# Mutating an antibody Fv against a Persicobacter HPt domain

The target was an HPt domain-containing protein from Persicobacter.

Target sequence: MSKLTDLTYLKSVCDGDSSFMTEMIETFLQGTPEIIDQLKVACKNQNWAEVGAVAHKVKPSITFMGIESMKDLILDIEHSGKDARNVEKLLGKIEEFENGCEMAYQELRETIAEINA

Starting Fv, numbered sequentially along each chain: VH: EVQLQESGPSLVKPSQTLSLTCSVTGDKHPLSPWSWIRKFPGNKLEYMGYIIFSGFTYYHPSLKSRISITRDTSKNQYYLQLNSVTTEDTATYYCARGLLNYWGQGTSVTVSS VL: DIVLTQSPATLSVTPGDSVSLSCRASQSVEGFLHWYQQKSHESPRLLIKYTSSLESGIPSRFSGSGSGTDFTLSINSVETEDFGMYFCQQSYSNPRTFGGGTKLEIK

Computed backbone of the complex, before any changes:
Amino acid sequence: MSKLTDLTYLKSVCDGDSSFMTEMIETFLQGTPEIIDQLKVACKNQNWAEVGAVAHKVKPSITFMGIESMKDLILDIEHSGKDARNVEKLLGKIEEFENGCEMAYQELRETIAEINA
Amino acid sequence: EVQLQESGPSLVKPSQTLSLTCSVTGDKHPLSPWSWIRKFPGNKLEYMGYIIFSGFTYYHPSLKSRISITRDTSKNQYYLQLNSVTTEDTATYYCARGLLNYWGQGTSVTVSS
Amino acid sequence: DIVLTQSPATLSVTPGDSVSLSCRASQSVEGFLHWYQQKSHESPRLLIKYTSSLESGIPSRFSGSGSGTDFTLSINSVETEDFGMYFCQQSYSNPRTFGGGTKLEIK
């Protein structure tokens, strides 16, 4: 069982379909770096509403991958963006989120290898 | 069984927008991503991009300024727009359900004056 | 971009021969390497996913192996319906990229 990810919920959503499960994991692995880049760019441009909107849209992916350690952080990023509060710390929070996701990527690649072994 | 049908113009003039539609029947995985891929003359394949369940898109960096992939889930349709086309955009265009498999039959598009 | 180099560009064989097609990546793609077949006037068909996992409905004469940067598609006892183009694709890093293809043709 992965220490950073918990795929129990994803498994239930996929109704045990390993190919579909792999596809969902791949969309996270392939797409999330671009989403994080969007968060950083929006933050550097002081577009706080966009930070909130992008953070809102990425939350389901965190839930599907079961990355509980990042759940409160992405919520905090979302609300900080939407409310334009604590924005001086926001880039640091986005970078912390990025680091957490990067650790999860390796676990998820290993999971894909195990599913397809 | 899932069935995919690409449709749109077979001839587009340079500087115009190419608009293609992928119509889908039988798909039972509403969370699946949808992809667009093209094959140039000379058998070169390019993965253009995809859209995932949340509405986020990924686009090939060389296309990022002129591509849009969108969807209408109520019509089971997925769309490709490619702005400001040139003759180098002449290709066979495929839609696909998923990132690896279930490709449509493809539609041939020529960009010419 | 990760470049996939396929060799040979053309492979001429007689039905019944066994063949191997090569795909080399410019950097490691770990196990995220896939193989497609495309016959004339058809869409690409997935044969092998994640290096060695045979896609459902694909004959067992097809197999995949390799790791990191060096990958092989093997066809044991080529049949007449196997002639066509073969492409590798990586999904380790965006953009997802394809190899230039190997044409398998009758000698």

All structures and binding effects here were inferred by computation, not observed in experiments.

## The loops around target E23 and E26

Step 1 combined heavy Y50D, S54Q and L99D with light Y50K. Heavy Y50 and S54 only grazed the target, heavy L99 made a backbone hydrogen bond to target E23, and light Y50 hydrogen-bonded to target E26 while lying against T22, I112 and N116. The variant was predicted to bind far less tightly than the incumbent, the starting design. No reliable pose emerged. An aspartate beside two target glutamates may have been repelled.

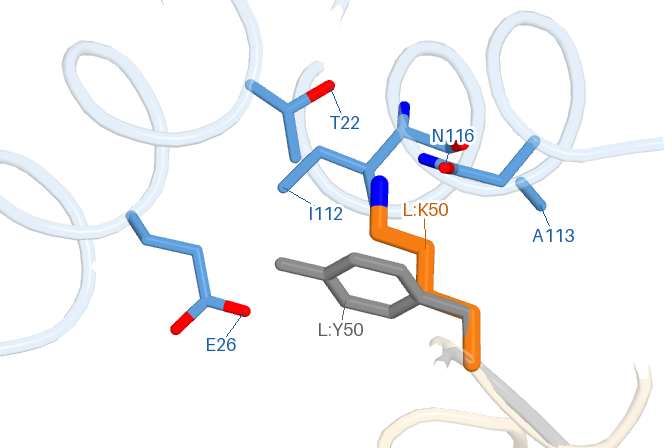
Light Y50K laid onto the earlier pose, with the old side chain gray, the new one orange and target T22, E26, I112 and N116 blue. Only one of the repeated predictions is pictured each time, with dashes for its possible hydrogen bonds; a bond that most other predictions lack is treated as absent in the text.

Step 2 tried heavy H29F, L31G and Y58E with light Y92L. These positions had touched target F20, M24 and F64, E34, and R109, respectively. In predicted binding, this was a large setback, and the pose became uncertain. Glycine would remove a hydrophobic contact, and glutamate would face the like charge of target E34.

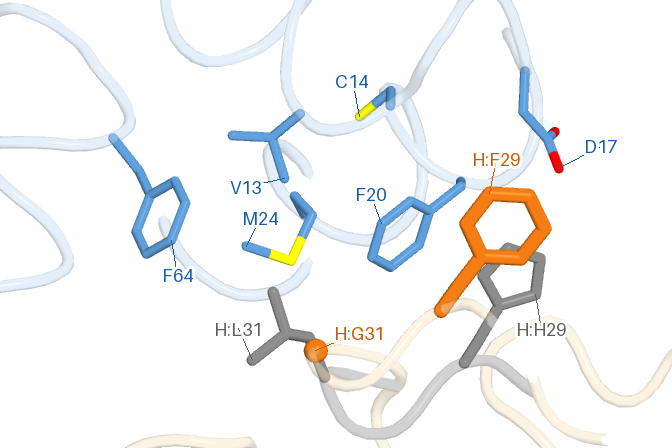
Heavy H29F and L31G near target D17, F20, M24 and F64.

Step 3 made heavy L99I and light Y50L, S53A and Y92A. Heavy L99 had rested on target E26, as had light Y50, while light S53 brushed target N116 and light Y92 met R109. The binder was expected to bind much less tightly and could not be placed with confidence. Removing both tyrosines plausibly cost contact area and a hydrogen bond.

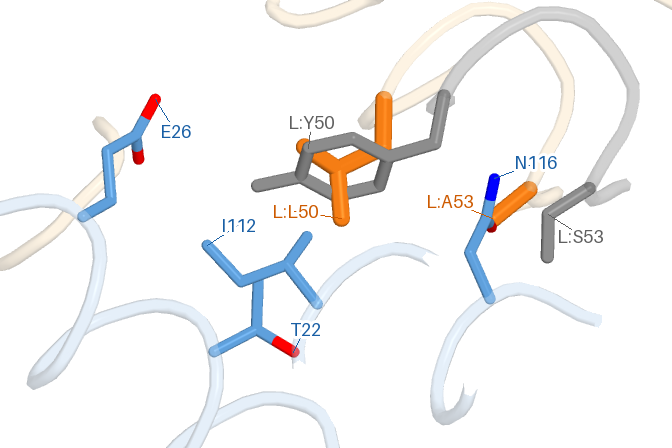
Light Y50L and S53A beside target T22, E26, I112 and N116.

Step 4 brought heavy Y50Q and R97E with light F32Q and H34R. Only light F32 had made substantial contact, covering target E26, R109 and I112. In the model, the binder appeared to bind far more weakly, with no dependable pose. Losing that ring may have mattered, as may reversing a charge near target E23.

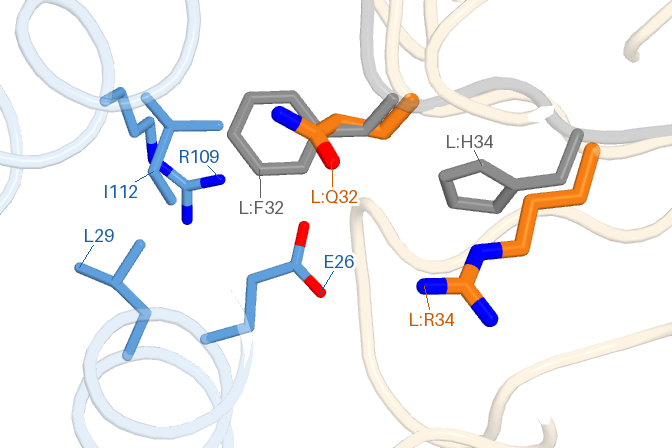
Light F32Q and H34R with target E26, L29, R109 and I112.

Step 5 joined heavy H29L, at the contact with target F20, to light F32W, Y50Q and S53Q, on the patch spanning target E26, I112 and N116. These mutations left the predicted hold much looser and the pose unresolved. Tryptophan may have been too bulky, or glutamine a poor substitute for a flat ring.

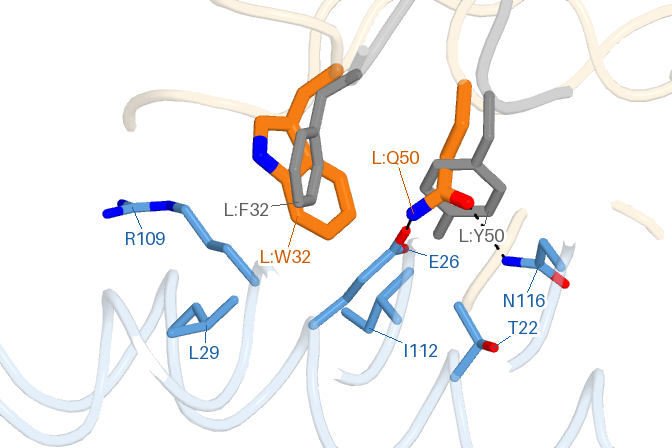
Light Y50Q and F32W facing target T22, E26, R109, I112 and N116.

Step 6 introduced heavy G98D and light F32L, S93T and R96P. Heavy G98 skimmed target E23, light S93 skimmed Q30, and light F32 and R96 both met E26, the arginine through a salt bridge. This variant was computed to bind far less tightly, without a trustworthy pose. Trading a salt bridge for an extra acid probably suited this acidic helix poorly.

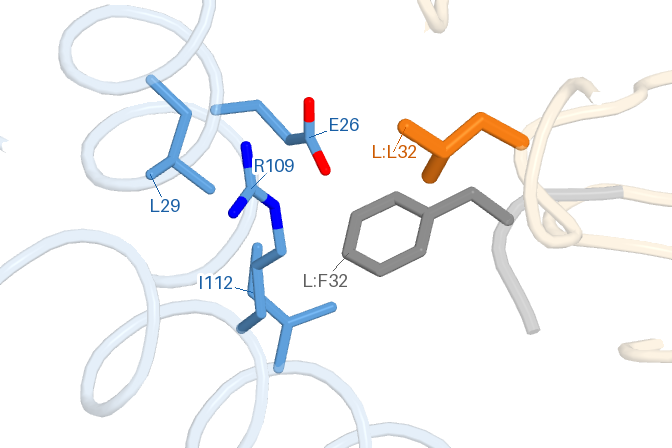
Light F32L next to target E26, L29, R109 and I112.

## The hydrophobic patches at target F64 and I112

Step 7 combined heavy F53Y, G98L and L99E with light Y50A. Heavy F53 sat against target M24, P60 and F64, and the others lay by target E23 and E26. Predicted binding fell far behind the incumbent, and no convincing pose remained. A hydroxyl in a greasy site, another acid and a missing ring were all plausible causes.

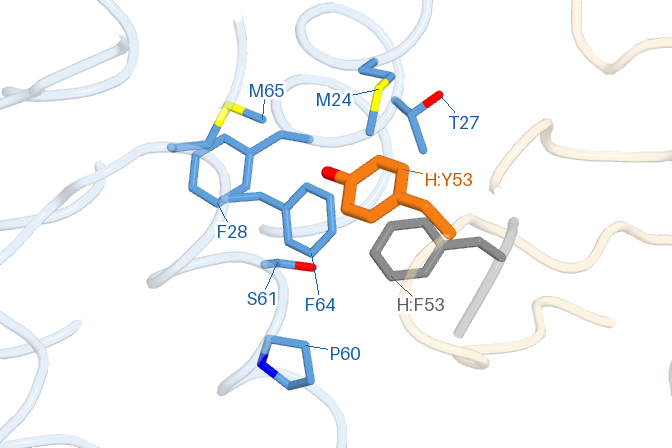
Heavy F53Y among target M24, P60, S61 and F64.

Step 8 made just light F32K and S53A, replacing the ring on target E26, R109 and I112 and the serine near N116. The binder was expected to bind much more weakly, again with an uncertain pose. Since the serine contributed little contact, the ring was the likelier loss, and lysine might also have been repelled by target R109.

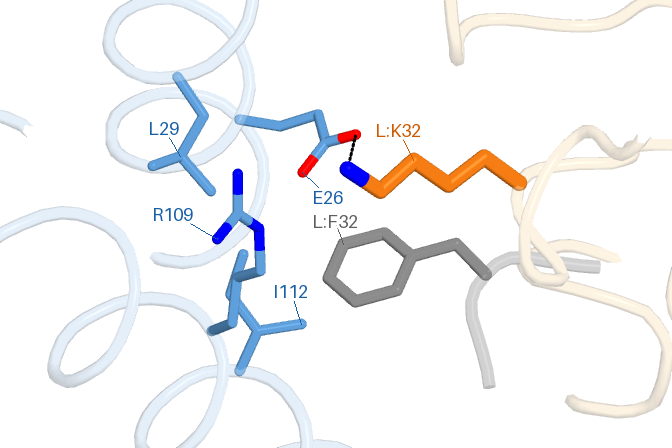
Light F32K against target E26, L29, R109 and I112.

Step 9 paired heavy F53V, on target M24, P60 and F64, with heavy G98A, at the edge of target E23. The modelled binder appeared to bind far less tightly. Neither new residue held a steady contact. Heavy S32 and L100 picked up target F20 and S19, but light Y92 lost target R109 and light R96 lost its salt bridge. Valine was probably too short to reach the patch.

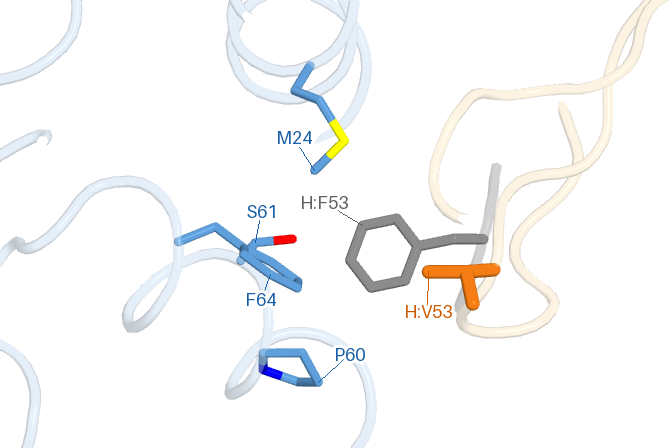
Heavy F53V opposite target M24, P60, S61 and F64.

Step 10 made heavy L31S, F56T and N101L with light F32M. Heavy L31 had covered target M24 and F64, heavy F56 target I35, V54 and K57, and light F32 the I112 patch. Heavy N101 had no stable contact. The predicted hold ended up much looser, with no credible pose, perhaps because hydrophobic packing was weakened in several places at once.

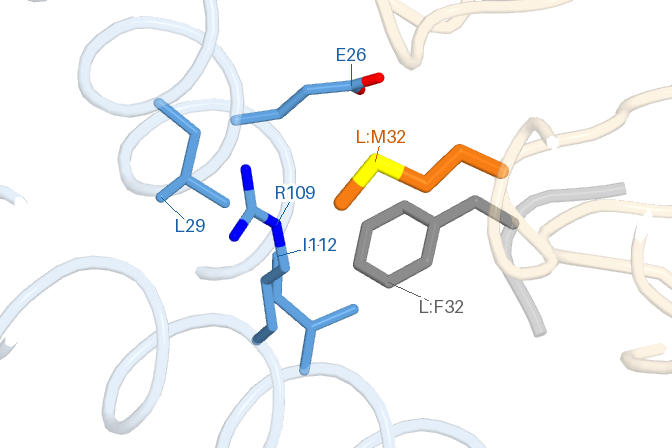
Light F32M alongside target E26, L29, R109 and I112.

## CDR-H1 and CDR-L3

Step 11 paired heavy W34G, at a position without steady target contact, with light R96T, which removed the salt bridge to target E26. The variant was predicted to bind more tightly and became the incumbent. Heavy G34 stayed off the target, and light T96 only brushed target Q30. Heavy L99 gained packing on target T22 and E23, while light K49 lost its hydrogen bond to target S19. These contacts did not readily explain the gain, though glycine may have let the loops resettle.

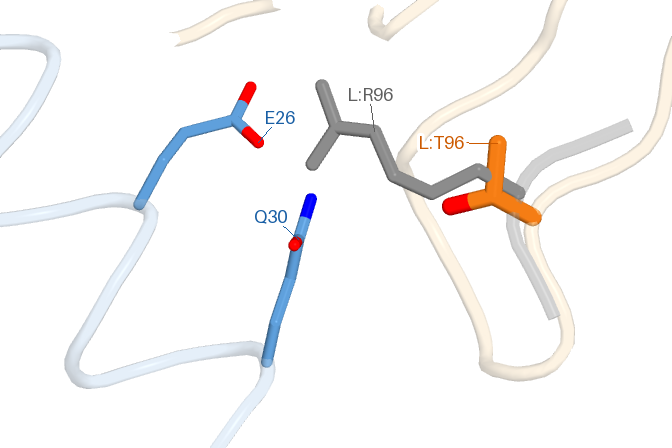
Light R96T near target E26 and Q30.

Step 12 added heavy H29M and Y58F, light Y92F and the reversion light T96R. In the incumbent, these positions touched target D17 and F20, E34, R109, and Q30, respectively. In predicted binding, this was an improvement, and all four were carried forward. Light R96 regained its salt bridge and hydrogen-bonded to target Q30, and heavy F58 spread across target G31, E34 and I35. Either could have helped. Heavy M29 kept target F20 but lost a hydrogen bond to D17, and light F92 made only glancing contact.

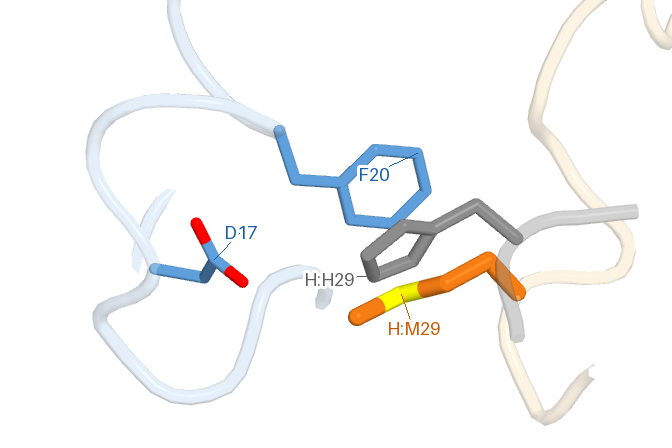
Heavy H29M beside target D17 and F20.

Step 13 made heavy M29H, P33K and S54Q with light F92L. Heavy M29 and P33 had rested on target F20 and E23, while heavy S54 grazed K57 and light F92 grazed Q30 and R109. The binder was expected to bind more tightly, making this the incumbent. Heavy H29 recovered its hydrogen bond to target D17 and packed against C14 and F20. Heavy K33 made a backbone hydrogen bond to target E23, and heavy Q54 lay on K57 and hydrogen-bonded to S61. Heavy N101 also reached target S19, while light L92 hardly touched the target. The added polar contacts probably outweighed some packing lost by heavy L31 and F56.

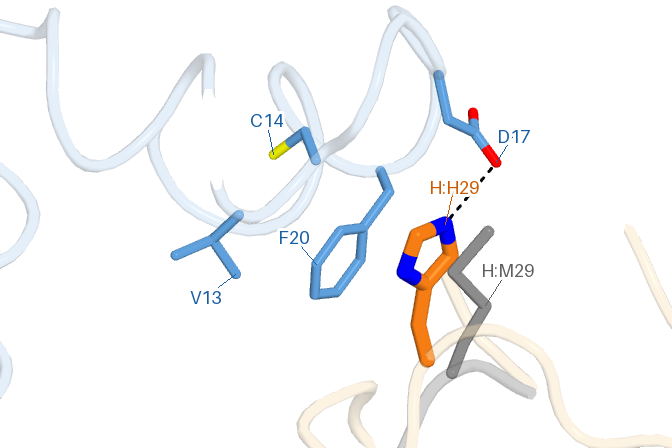
Heavy M29H with target V13, C14, D17 and F20.

## The rings of CDR-H2 and CDR-L2

Step 14 tried heavy F53W with light S53V, S91A and L92F. Heavy F53 covered target M24, P60 and F64, light S53 met N116, light S91 hydrogen-bonded to E26 and Q30, and light L92 skimmed Q30. In the model, the binder appeared to bind less tightly, so the incumbent stayed. Tryptophan and valine kept their predecessors' partners, and light F92 gained a backbone hydrogen bond to target Q30. However, light A91 lost both of the serine's bonds, a plausible cause, and heavy N101 let go of target S19.

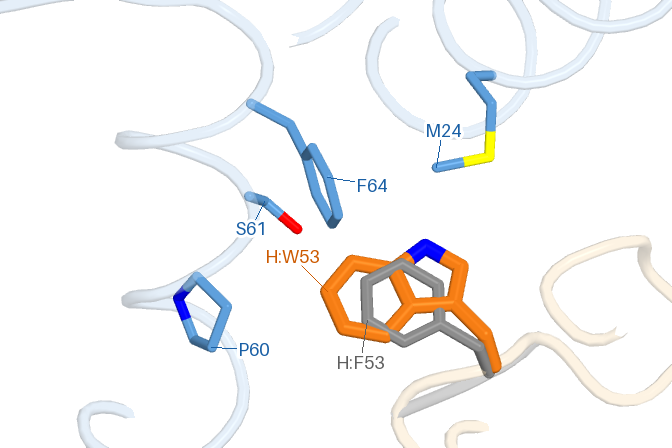
Heavy F53W against target M24, P60, S61 and F64.

Step 15 combined heavy L31M, F58M and G98M with light Y50F. The heavy positions had touched target F64, the G31, E34 and I35 patch, and, marginally, E23. Light Y50 hydrogen-bonded to target E26. The mutations left the predicted hold far looser than the incumbent's, with no reliable pose. Losing the tyrosine's hydroxyl or crowding the glycine position could have been responsible.

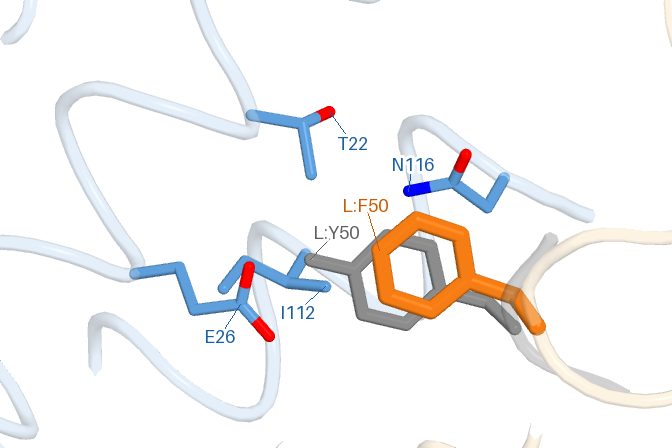
Light Y50F near target T22, E26, I112 and N116.

## The whole interface

The best design came from step 13 and carried heavy P33K, W34G, S54Q and Y58F plus light Y92L. It had a confidently modelled interface and was predicted to bind far better than the start.

Best design: VH: EVQLQESGPSLVKPSQTLSLTCSVTGDKHPLSKGSWIRKFPGNKLEYMGYIIFQGFTFYHPSLKSRISITRDTSKNQYYLQLNSVTTEDTATYYCARGLLNYWGQGTSVTVSS VL: DIVLTQSPATLSVTPGDSVSLSCRASQSVEGFLHWYQQKSHESPRLLIKYTSSLESGIPSRFSGSGSGTDFTLSINSVETEDFGMYFCQQSLSNPRTFGGGTKLEIK

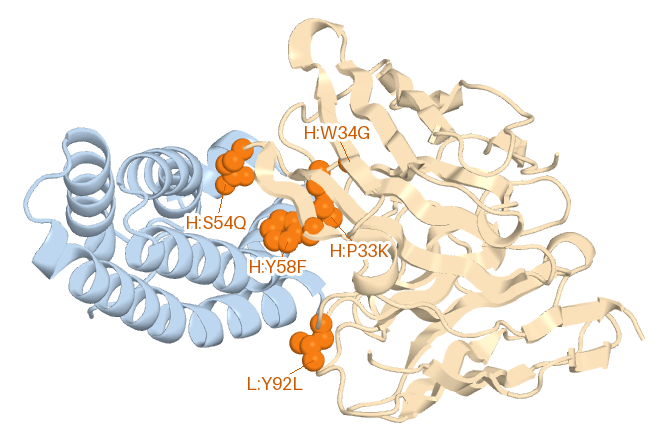
The final complex, with the target pale blue, the binder pale orange and side chains that differ from the start as orange spheres.

No mutation was tested alone, so individual preferences remain inferences. The predictions favored surrounding target E26 with hydrogen-bond donors and a positive charge, supplied by light Y50, S91 and R96, although the arginine was absent from one improved design. They also favored aromatic rings on the hydrophobic patches: light F32 and Y50 on target I112, heavy F53 on target M24, P60 and F64, and heavy F56 and F58 around target I35. Heavy L31 on target F64 and heavy L99 along target T22 and E23 added aliphatic packing. At the rim, polar residues fitted well, with heavy H29 bonding to target D17 and heavy Q54 to target S61.

The predictions argued against placing acids near target E23, E26 or E34, and against replacing light F32, light Y50, heavy L31, heavy F53, heavy G98 or heavy L99. Every variant that did so was predicted to bind more weakly, even when the swap was conservative.